# Redesigning a nanobody against YgiN

The target was the quinol monooxygenase YgiN from Acinetobacter. The site considered here combined a helical face, carrying both hydrophobic and charged side chains, with a neighbouring strand.

Target sequence: MSLVNILATIKFPEHKKDQAKQKLTDILQPSRDEAGNISYVLFEYKTQPNCFVFQEVWESEHAFEIHQKTAHFLSLLDYLKAHAESVDIQQLHSIDTE

Starting nanobody (VHH): EVQLQESGGGLVQAGGSLRLSCAASGSIVFFYTMGWYRQAPGKQREVVAVIESSGTINYVDSVKGRFTISRDNAKNTVYLQMNSLKPEDTAVYYCNVKYFGPGFKDEWGKGTLVTVSS

Predicted complex (target, then binder):
Amino acid sequence: MSLVNILATIKFPEHKKDQAKQKLTDILQPSRDEAGNISYVLFEYKTQPNCFVFQEVWESEHAFEIHQKTAHFLSLLDYLKAHAESVDIQQLHSIDTE
Amino acid sequence: EVQLQESGGGLVQAGGSLRLSCAASGSIVFFYTMGWYRQAPGKQREVVAVIESSGTINYVDSVKGRFTISRDNAKNTVYLQMNSLKPEDTAVYYCNVKYFGPGFKDEWGKGTLVTVSS
């Protein structure tokens, strides 16, 4: 079973950063409550607090696809379409060392 | 930068079927809208089918019940299954994707020709 690691980088105009932070924060608990979620964490840049990063781990591709159909995800997607300057969503491979 | 590659077009008899594929290459893993459009000679490009990341689907009325759109998010690929083809379906079919980048991006494929003979 292959985990799904997601890194989402989101930038807003500076004047929208406080509302954006609230909207992004609001998705955390509902996403963590999804059955297939392993982790869901939000960061802001220390020197550019209008830039945010989600770091997510899902138990499967199916779990991530279900996430994209939830009401909380779709609400955030609508907000991002209206207000974000950019959104970059990448799936990552884990790199291990022995 | 996203690049799109359509395949699956060709010549088919009326009543036949074709399956179009469009694969997106690049580092973007999230397309909030993917779709198919078509342009017949001398006509404007028109929507055929659109599928959202949520799974919400919209078709133009003339293809409802005959065409099925689907997407494979893991492969960043959108498909169009075209059944019960009619000569009126003859057109160049274009895939389209919408995603976030610097601003909002709306990228188009180069098109694949579908010819339906009577």
């Amino acid at each position: 079973m292959s985990l799904v690691n997601i890194l989402a980088t989101i930038k807003f105009p500076e004047h929208k950063k406080d509302q954006a932070k609230q909207k992004l924060t609001d998705i955390l608990q509902p996403s963590r409550d999804e059955a297939g979620n392993i982790s869901y964490v939000l960061f802001e840049y220390k020197t550019q607090p209008n830039c945010f990063v989600f770091q997510e781990v899902w138990e499967s591709e199916h779990a991530f696809e279900i996430h994209q159909k939830t009401a909380h995800f779709l609400s955030l997607l609508d907000y991002l379409k209206a207000h974000a300057e950019s959104v970059d969503i990448q799936q990552l491979h884990s790199i291990d060392t022995e | 930068e996203v690049q799109l590659q359509e395949s699956g077009g060709g010549l088919v008899q009326a009543g036949g079927s074709l399956r179009l594929s469009c694969a997106a290459s690049g580092s973007i893993v999230f397309f909030y809208t993917m779709g198919w459009y078509r342009q017949a000679p001398g006509k404007q490009r028109e929507v055929v089918a659109v599928i959202e990341s949520s799974g919400t689907i919209n078709y133009v009325d003339s293809v409802k019940g005959r065409f099925t759109i689907s997407r494979d998010n893991a492969k960043n690929t959108v498909y169009l299954q075209m059944n019960s083809l009619k000569p009126e379906d003859t057109a160049v079919y274009y895939c389209n994707v919408k995603y976030f980048g610097p601003g909002f991006k709306d990228e188009w494929g180069k098109g694949t020709l579908v010819t339906v003979s009577s």

All structures and binding outcomes here were computed, with no experimental measurements behind them. Numbering runs sequentially along each chain and follows no antibody scheme. A script chose the replacements, and each variant was built from and compared with the best design so far, called the reference.

## The CDR1 and CDR3 loops

With tyrosine 32 to valine in the binder's CDR1, predicted binding weakened. A large aromatic side chain became a small branched one, but neither this variant nor the starting design could be placed reliably on the target, so no particular contact explained the loss.

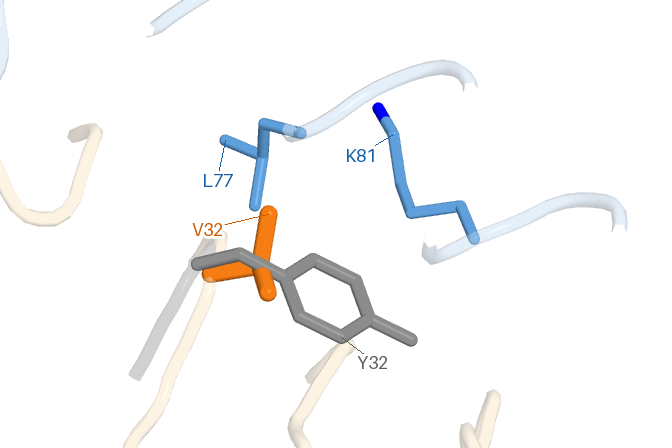
Tyrosine 32 to valine, with the old side chain gray, the new one orange, and target Leu77 and Lys81 blue. In every panel, a dashed line is a polar contact in that particular model; only those that persist from model to model count as bonds in the text.

The phenylalanine 100 to methionine variant behaved in the model as a binder about equivalent to the reference. This CDR3 replacement traded a rigid ring for a flexible chain while staying hydrophobic. The binding geometry remained uncertain, and the starting design was kept.

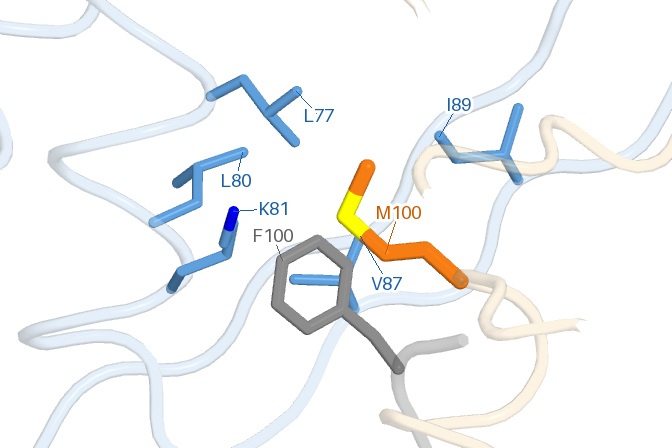
Phenylalanine 100 to methionine, with target Leu77, Leu80, Lys81, Val87 and Ile89.

Against the reference, the variant combining isoleucine 28 to arginine, tyrosine 32 to isoleucine and glycine 103 to glutamate lost on predicted affinity. It added charges to both loops and removed a ring, but without a dependable pose the cause stayed open.

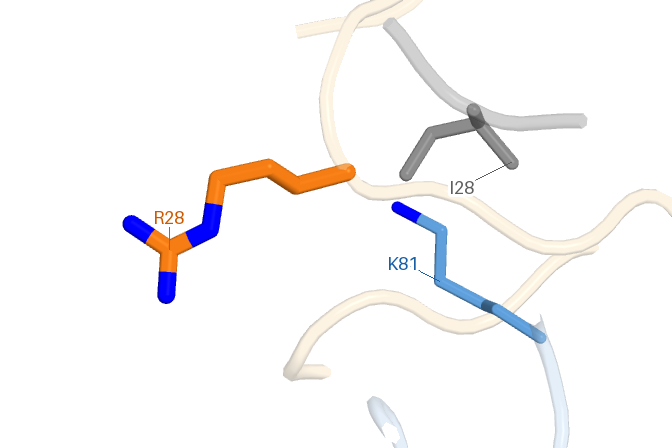
Isoleucine 28 to arginine, overlaid, with target Lys81.

Isoleucine 28 to leucine, the prediction suggested, may have rendered the binder less potent at binding the target. These side chains differ only in branching, and there was no trustworthy interface to show why that mattered.

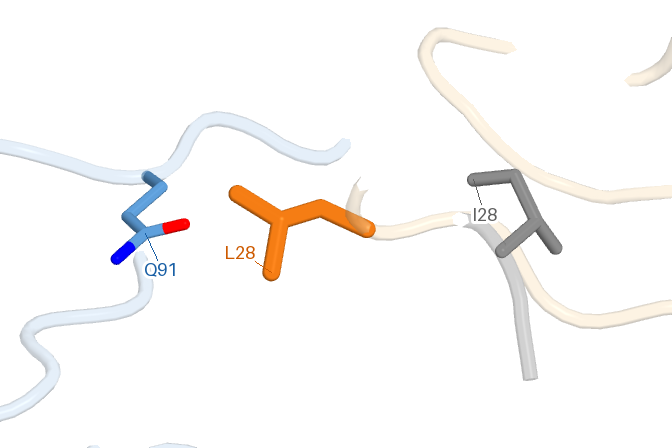
Isoleucine 28 to leucine, overlaid, with target Gln91.

With glycine 101 to tyrosine, computed binding weakened. Replacing glycine adds bulk and restricts the backbone, either of which might have hindered CDR3, although the binder's placement was still unresolved.

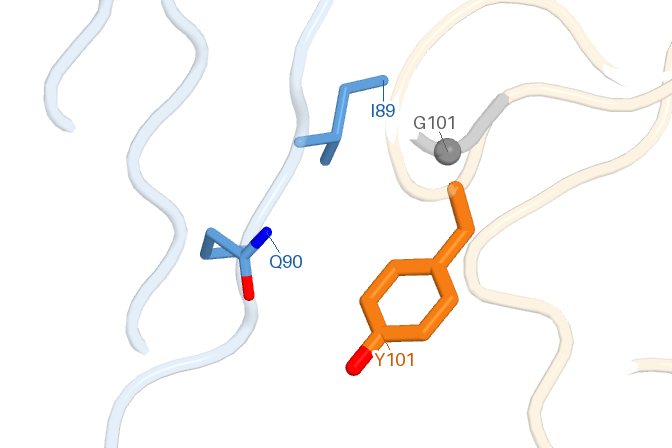
Glycine 101 to tyrosine, overlaid, with target Ile89 and Gln90.

The variant carrying phenylalanine 30 to leucine, tyrosine 32 to phenylalanine and glycine 101 to arginine was predicted to be a compromised binder. It gave no reliable contacts, and its replacements could not be judged separately. The starting design remained the reference.

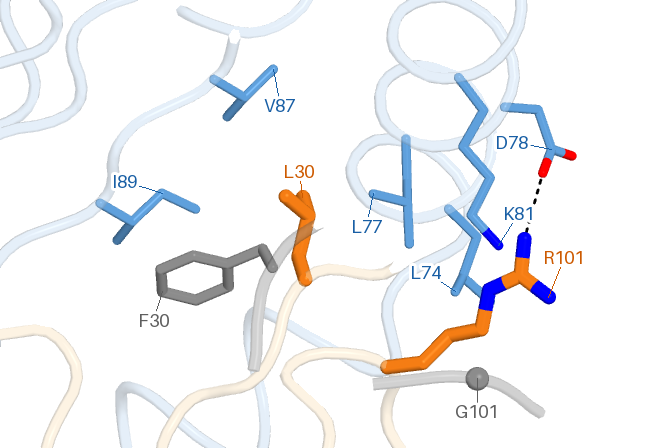
Phenylalanine 30 to leucine and glycine 101 to arginine, overlaid, with target Leu74, Leu77, Asp78, Lys81, Val87 and Ile89.

## The helical face and the adjoining strand

Against the reference, the variant with glycine 55 to aspartate, phenylalanine 100 to isoleucine and proline 102 to serine won on predicted affinity. A credible pose now emerged. In CDR2, Asp55 formed a salt bridge with target Lys69. In CDR3, Ile100 rested against target Val87 and Ile89, while Ser102 hydrogen-bonded to target Asp88 and Gln90.

The chemistry was complementary, with an acid beside a lysine and a branched hydrocarbon against similar side chains. Removing proline also freed a backbone NH and may have helped the loop lie along the strand. No replacement could be credited alone, and all three were carried forward.

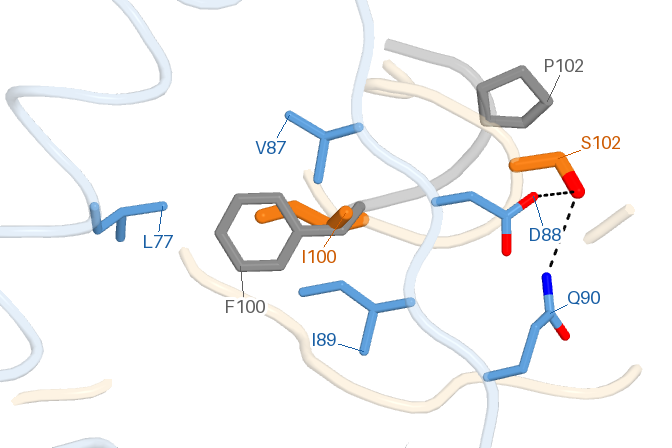
Phenylalanine 100 to isoleucine and proline 102 to serine, overlaid, with target Val87, Asp88, Ile89 and Gln90.

Together, isoleucine 28 to proline, phenylalanine 30 to isoleucine and serine 53 to isoleucine may have made the binder more potent in predicted binding. Position 28 had no persistent target contact before or after. Phe30 had lain against target Gln68, Phe73 and Leu77, whereas Ile30 met target Phe64, Gln68 and Phe73. Ser53 had only grazed target Gln68, Lys69 and Leu74, but Ile53 packed against that glutamine.

A closer fit on the helical face may have outweighed two losses, the contact of Val29 with target Gln91 and the hydrogen bond from Asn73 to target Glu65. This variant became the reference.

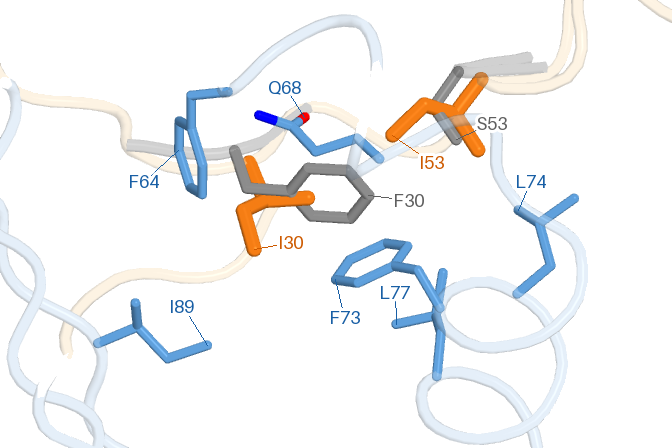
Phenylalanine 30 to isoleucine and serine 53 to isoleucine, with target Phe64, Gln68, Phe73, Leu74 and Leu77.

With isoleucine 100 to threonine, glycine 101 to asparagine and phenylalanine 104 to leucine, predicted binding weakened sharply. In the reference, Ile100 touched target Ile89, Gly101 made a backbone-to-backbone hydrogen bond with that same residue, and Phe104 covered target Leu80, Lys81 and Val87. The variant could not be placed reliably, perhaps because it reduced hydrophobic surface and disturbed the backbone pairing at once.

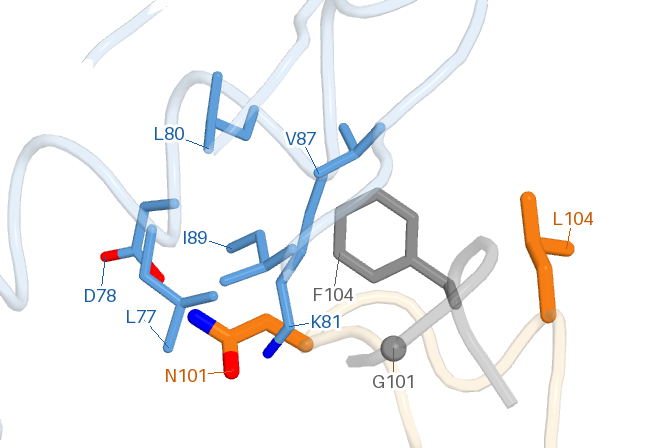
Glycine 101 to asparagine and phenylalanine 104 to leucine, overlaid, with target Leu80, Lys81, Val87 and Ile89.

The isoleucine 30 to proline variant behaved in the model as a severely compromised binder. Pro30 still reached target Phe64 and Gln68 but lost target Phe73, and the neighbouring Val29 lost target Gln90. Proline's short reach and constrained backbone probably spoiled the way CDR1 sat in the site.

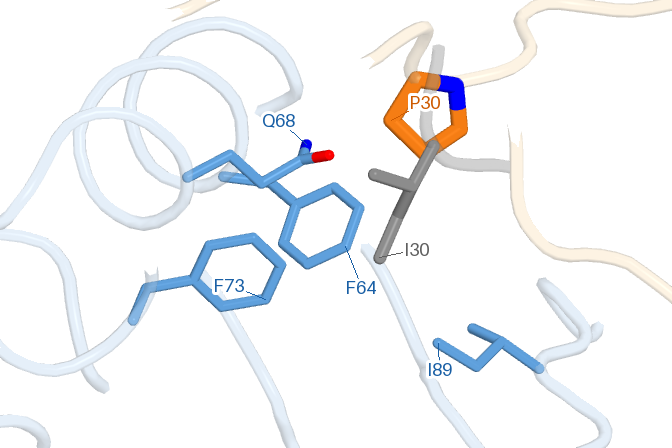
Isoleucine 30 to proline, with target Phe64, Gln68, Phe73 and Ile89.

Against the reference, the valine 29 to alanine variant won on computed affinity. Val29 had contacted target Phe64, Ile89 and Gln90, and Ala29 kept the strand contacts while giving up the phenylalanine. The contacts alone did not explain the gain, though a methyl group may have fitted a tight space more comfortably. Ala29 was carried forward.

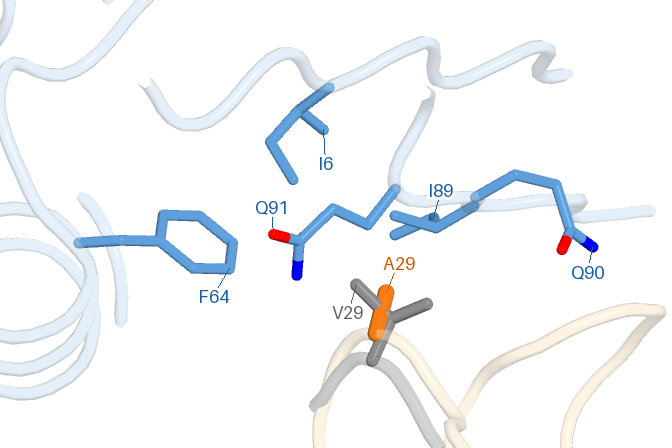
Valine 29 to alanine, with target Ile6, Phe64, Ile89, Gln90 and Gln91.

## CDR2 and the CDR3 side of the site

Serine 54 to phenylalanine, glycine 101 to tyrosine and glycine 103 to asparagine may have left the binder far less potent, going by predicted binding. Ser54 had touched target Leu74, while Gly101 and Gly103 had formed main-chain hydrogen bonds with the backbones of target Ile89 and Val87, respectively. No dependable pose remained. Side chains on those glycines could have obstructed the pairing, although the new ring at 54 could also have contributed.

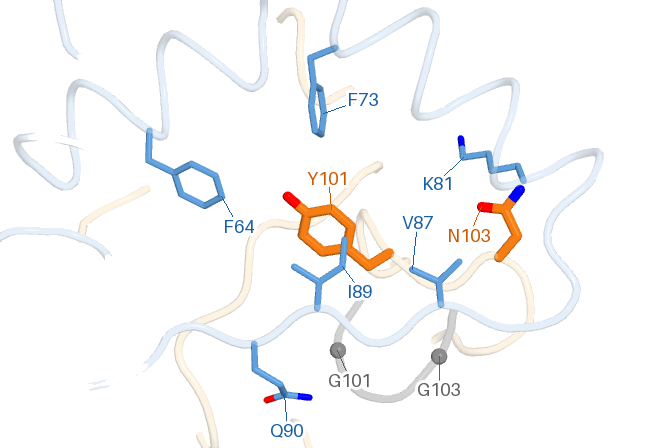
Glycine 101 to tyrosine and glycine 103 to asparagine, overlaid, with target Phe64, Phe73, Lys81, Val87 and Ile89.

With phenylalanine 104 to tryptophan, predicted binding held about steady. Trp104 kept the contacts with target Leu80, Lys81 and Val87 and extended to target Leu77, but the binder's Tyr32 lost its own contact with that leucine. The larger ring apparently redistributed the packing without improving it, and Phe104 stayed.

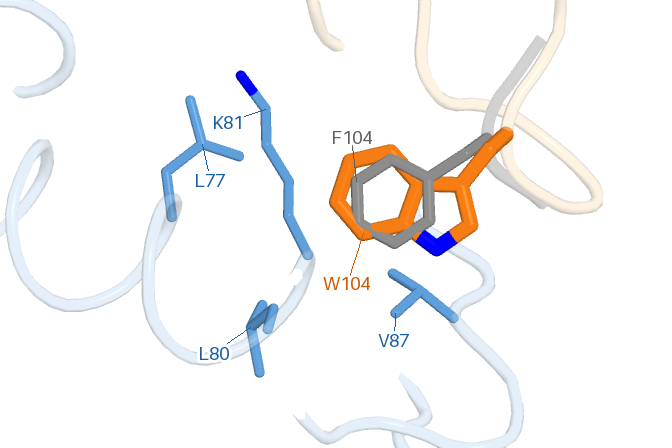
Phenylalanine 104 to tryptophan, with target Leu77, Leu80, Lys81 and Val87.

The threonine 56 to serine variant behaved as a binder roughly equivalent to the reference in the prediction. Neither CDR2 residue touched the target consistently, which probably explained why losing a methyl group mattered little. Thr56 was kept.

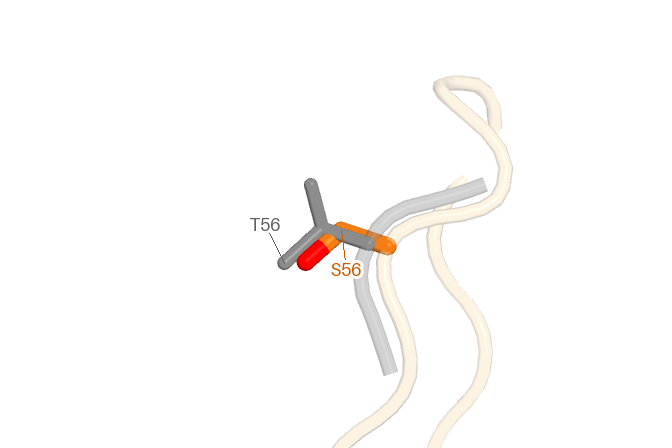
Threonine 56 to serine, with no target residue near enough to draw.

Against the reference, the variant with alanine 29 to isoleucine, serine 102 to asparagine and phenylalanine 104 to tyrosine lost heavily on predicted affinity, and its placement became uncertain. It added bulk where Ala29 had met target Ile89 and Gln90, lengthened the residue that had hydrogen-bonded to target Gln90, and put a hydroxyl on the ring that had covered target Leu80, Lys81 and Val87. Any of these might have upset a close fit.

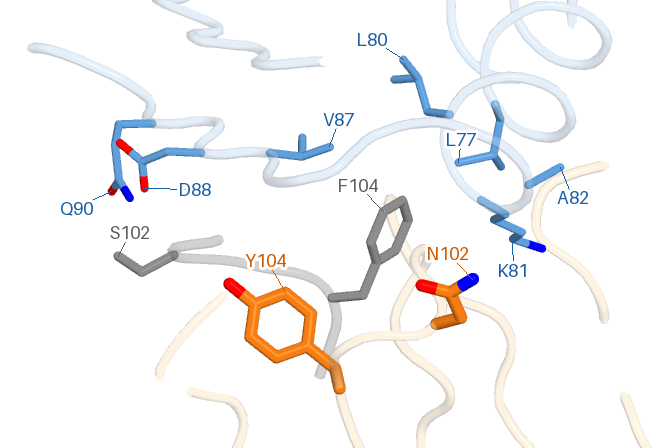
Phenylalanine 104 to tyrosine and serine 102 to asparagine, overlaid, with target Leu80, Lys81, Val87, Asp88 and Gln90.

Phenylalanine 104 to proline may have rendered the binder less potent at binding the target, as modelled. Pro104 only brushed target Lys81 and no longer covered target Leu80 or Val87. The binder shifted, bringing Pro28 against target Gln90 and Ile100 against target Leu80 and Lys81, while Ala29 lost target Ile89 and Gln90. Framework Arg71 also moved away from the like-charged target Lys69. Neither that relief nor the new contacts seemed to compensate for the missing ring.

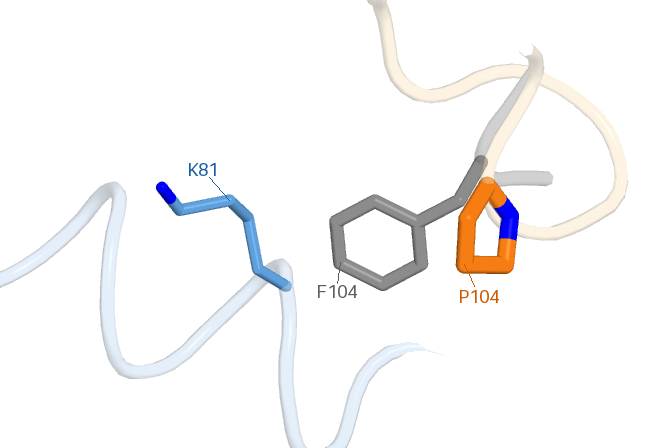
Phenylalanine 104 to proline, overlaid, with target Lys81.

With tyrosine 32 to alanine, serine 102 to histidine and phenylalanine 104 to lysine, computed binding weakened greatly. Ala32 lost the tyrosine's packing against target Leu77 and Lys81. His102 exchanged the hydrogen bond to target Gln90 for a backbone bond with target Ala84, and Lys104 left the ring's patch and merely skimmed target Asp88.

In the shifted pose, Ile53 gained target Leu77, but Ala29 lost target Ile89 and Gln90, and Ile30 lost target Phe73. Removing both aromatic side chains plausibly let the binder slip, though the histidine's part could not be separated.

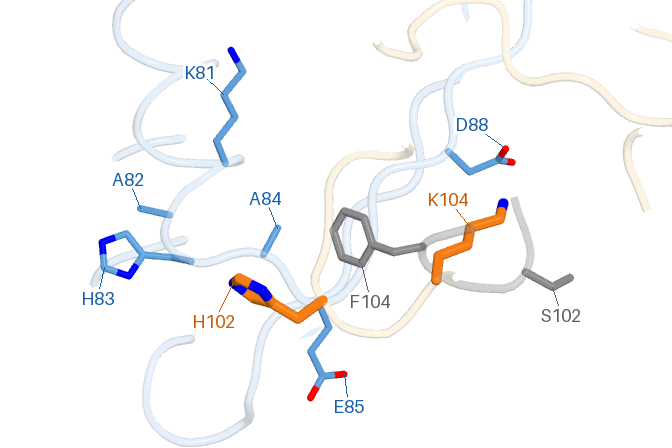
Serine 102 to histidine and phenylalanine 104 to lysine, overlaid, with target Lys81, Ala84, Glu85 and Asp88.

The serine 54 to lysine variant was predicted to be a compromised binder. Lys54 still touched target Leu74, but Tyr32 lost target Leu77 and Ile100 lost target Val87. A long, positive side chain in the neighbourhood of target Lys69 may have nudged the binder enough to loosen packing in the other loops.

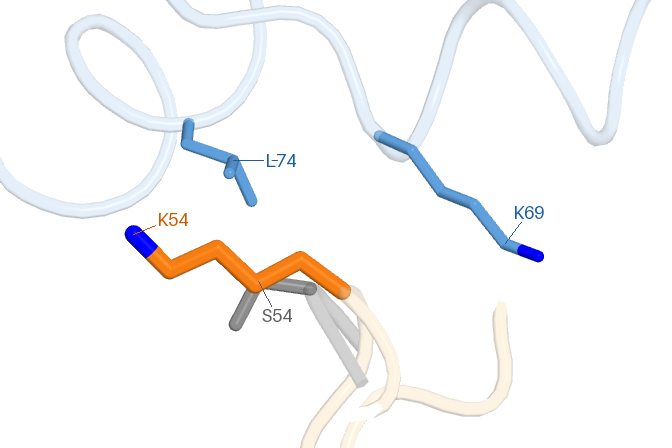
Serine 54 to lysine, with target Lys69 and Leu74.

Against the reference, the variant with isoleucine 100 to histidine, serine 102 to isoleucine and phenylalanine 104 to glutamine lost by a wide margin on predicted affinity. Polar side chains replaced those that had covered target Leu80, Lys81, Val87 and Ile89, while a hydrophobic one replaced the serine bonded to target Gln90. This reversal probably mismatched the surface, but no reliable pose was available to confirm it.

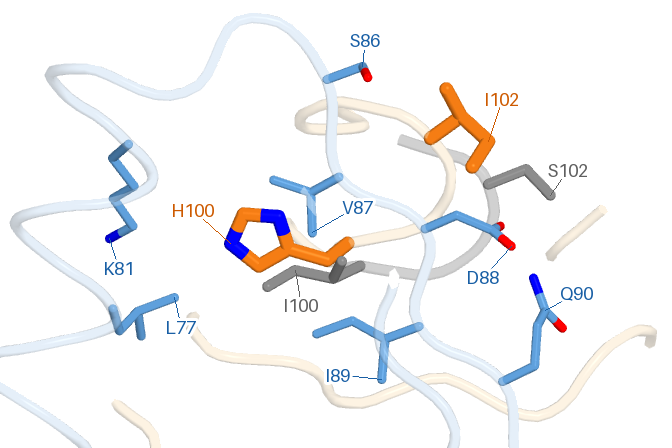
Isoleucine 100 to histidine and serine 102 to isoleucine, overlaid, with target Val87, Asp88, Ile89 and Gln90.

## The interface as a whole

The best design was the reference established by valine 29 to alanine. It differed from the start by Pro28, Ala29, Ile30, Ile53, Asp55, Ile100 and Ser102. Its predicted binding was far better than the starting design's, although the modelled interface carried only moderate confidence.

Final sequence: EVQLQESGGGLVQAGGSLRLSCAASGSPAIFYTMGWYRQAPGKQREVVAVIEISDTINYVDSVKGRFTISRDNAKNTVYLQMNSLKPEDTAVYYCNVKYIGSGFKDEWGKGTLVTVSS

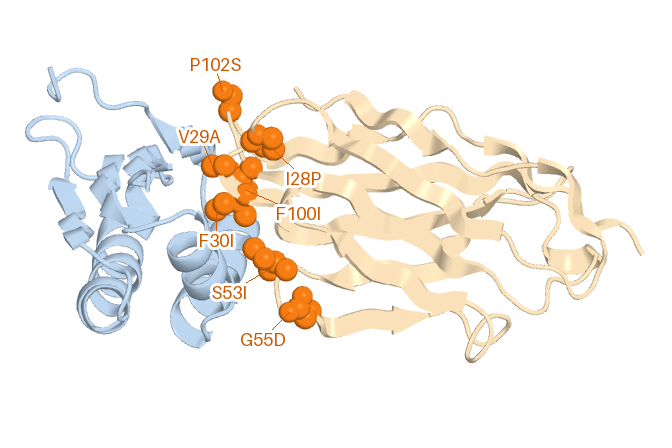
The final complex, with the target pale blue, the binder pale orange, and side chains differing from the start as orange spheres.

The predictions favored a CDR3 that paired with the target's strand and covered the hydrophobic surface beside it. Gly101 and Gly103 supplied backbone hydrogen bonds, hydrophobic Ile100 lay against target Val87 and Ile89, and small, polar Ser102 bonded to target Gln90. Position 104 did best with phenylalanine or tryptophan over target Leu80, Lys81 and Val87.

In CDR1, they favored a small residue at 29, isoleucine at 30 against target Gln68, Phe73 and Ile89, and tyrosine at 32 over target Leu77 and Lys81. In CDR2, the preferred set was hydrophobic Ile53 on target Gln68, small Ser54 on target Leu74, and acidic Asp55 beside target Lys69, which also lay near the binder's like-charged Arg71. Several of these preferences rested on grouped replacements.

The clearest things to avoid, by these predictions, were proline at 30 or 104 and lysine at 54. The grouped variants also argued, less directly, against enlarging the glycines at 101 and 103 or putting polar side chains at 100 and 104.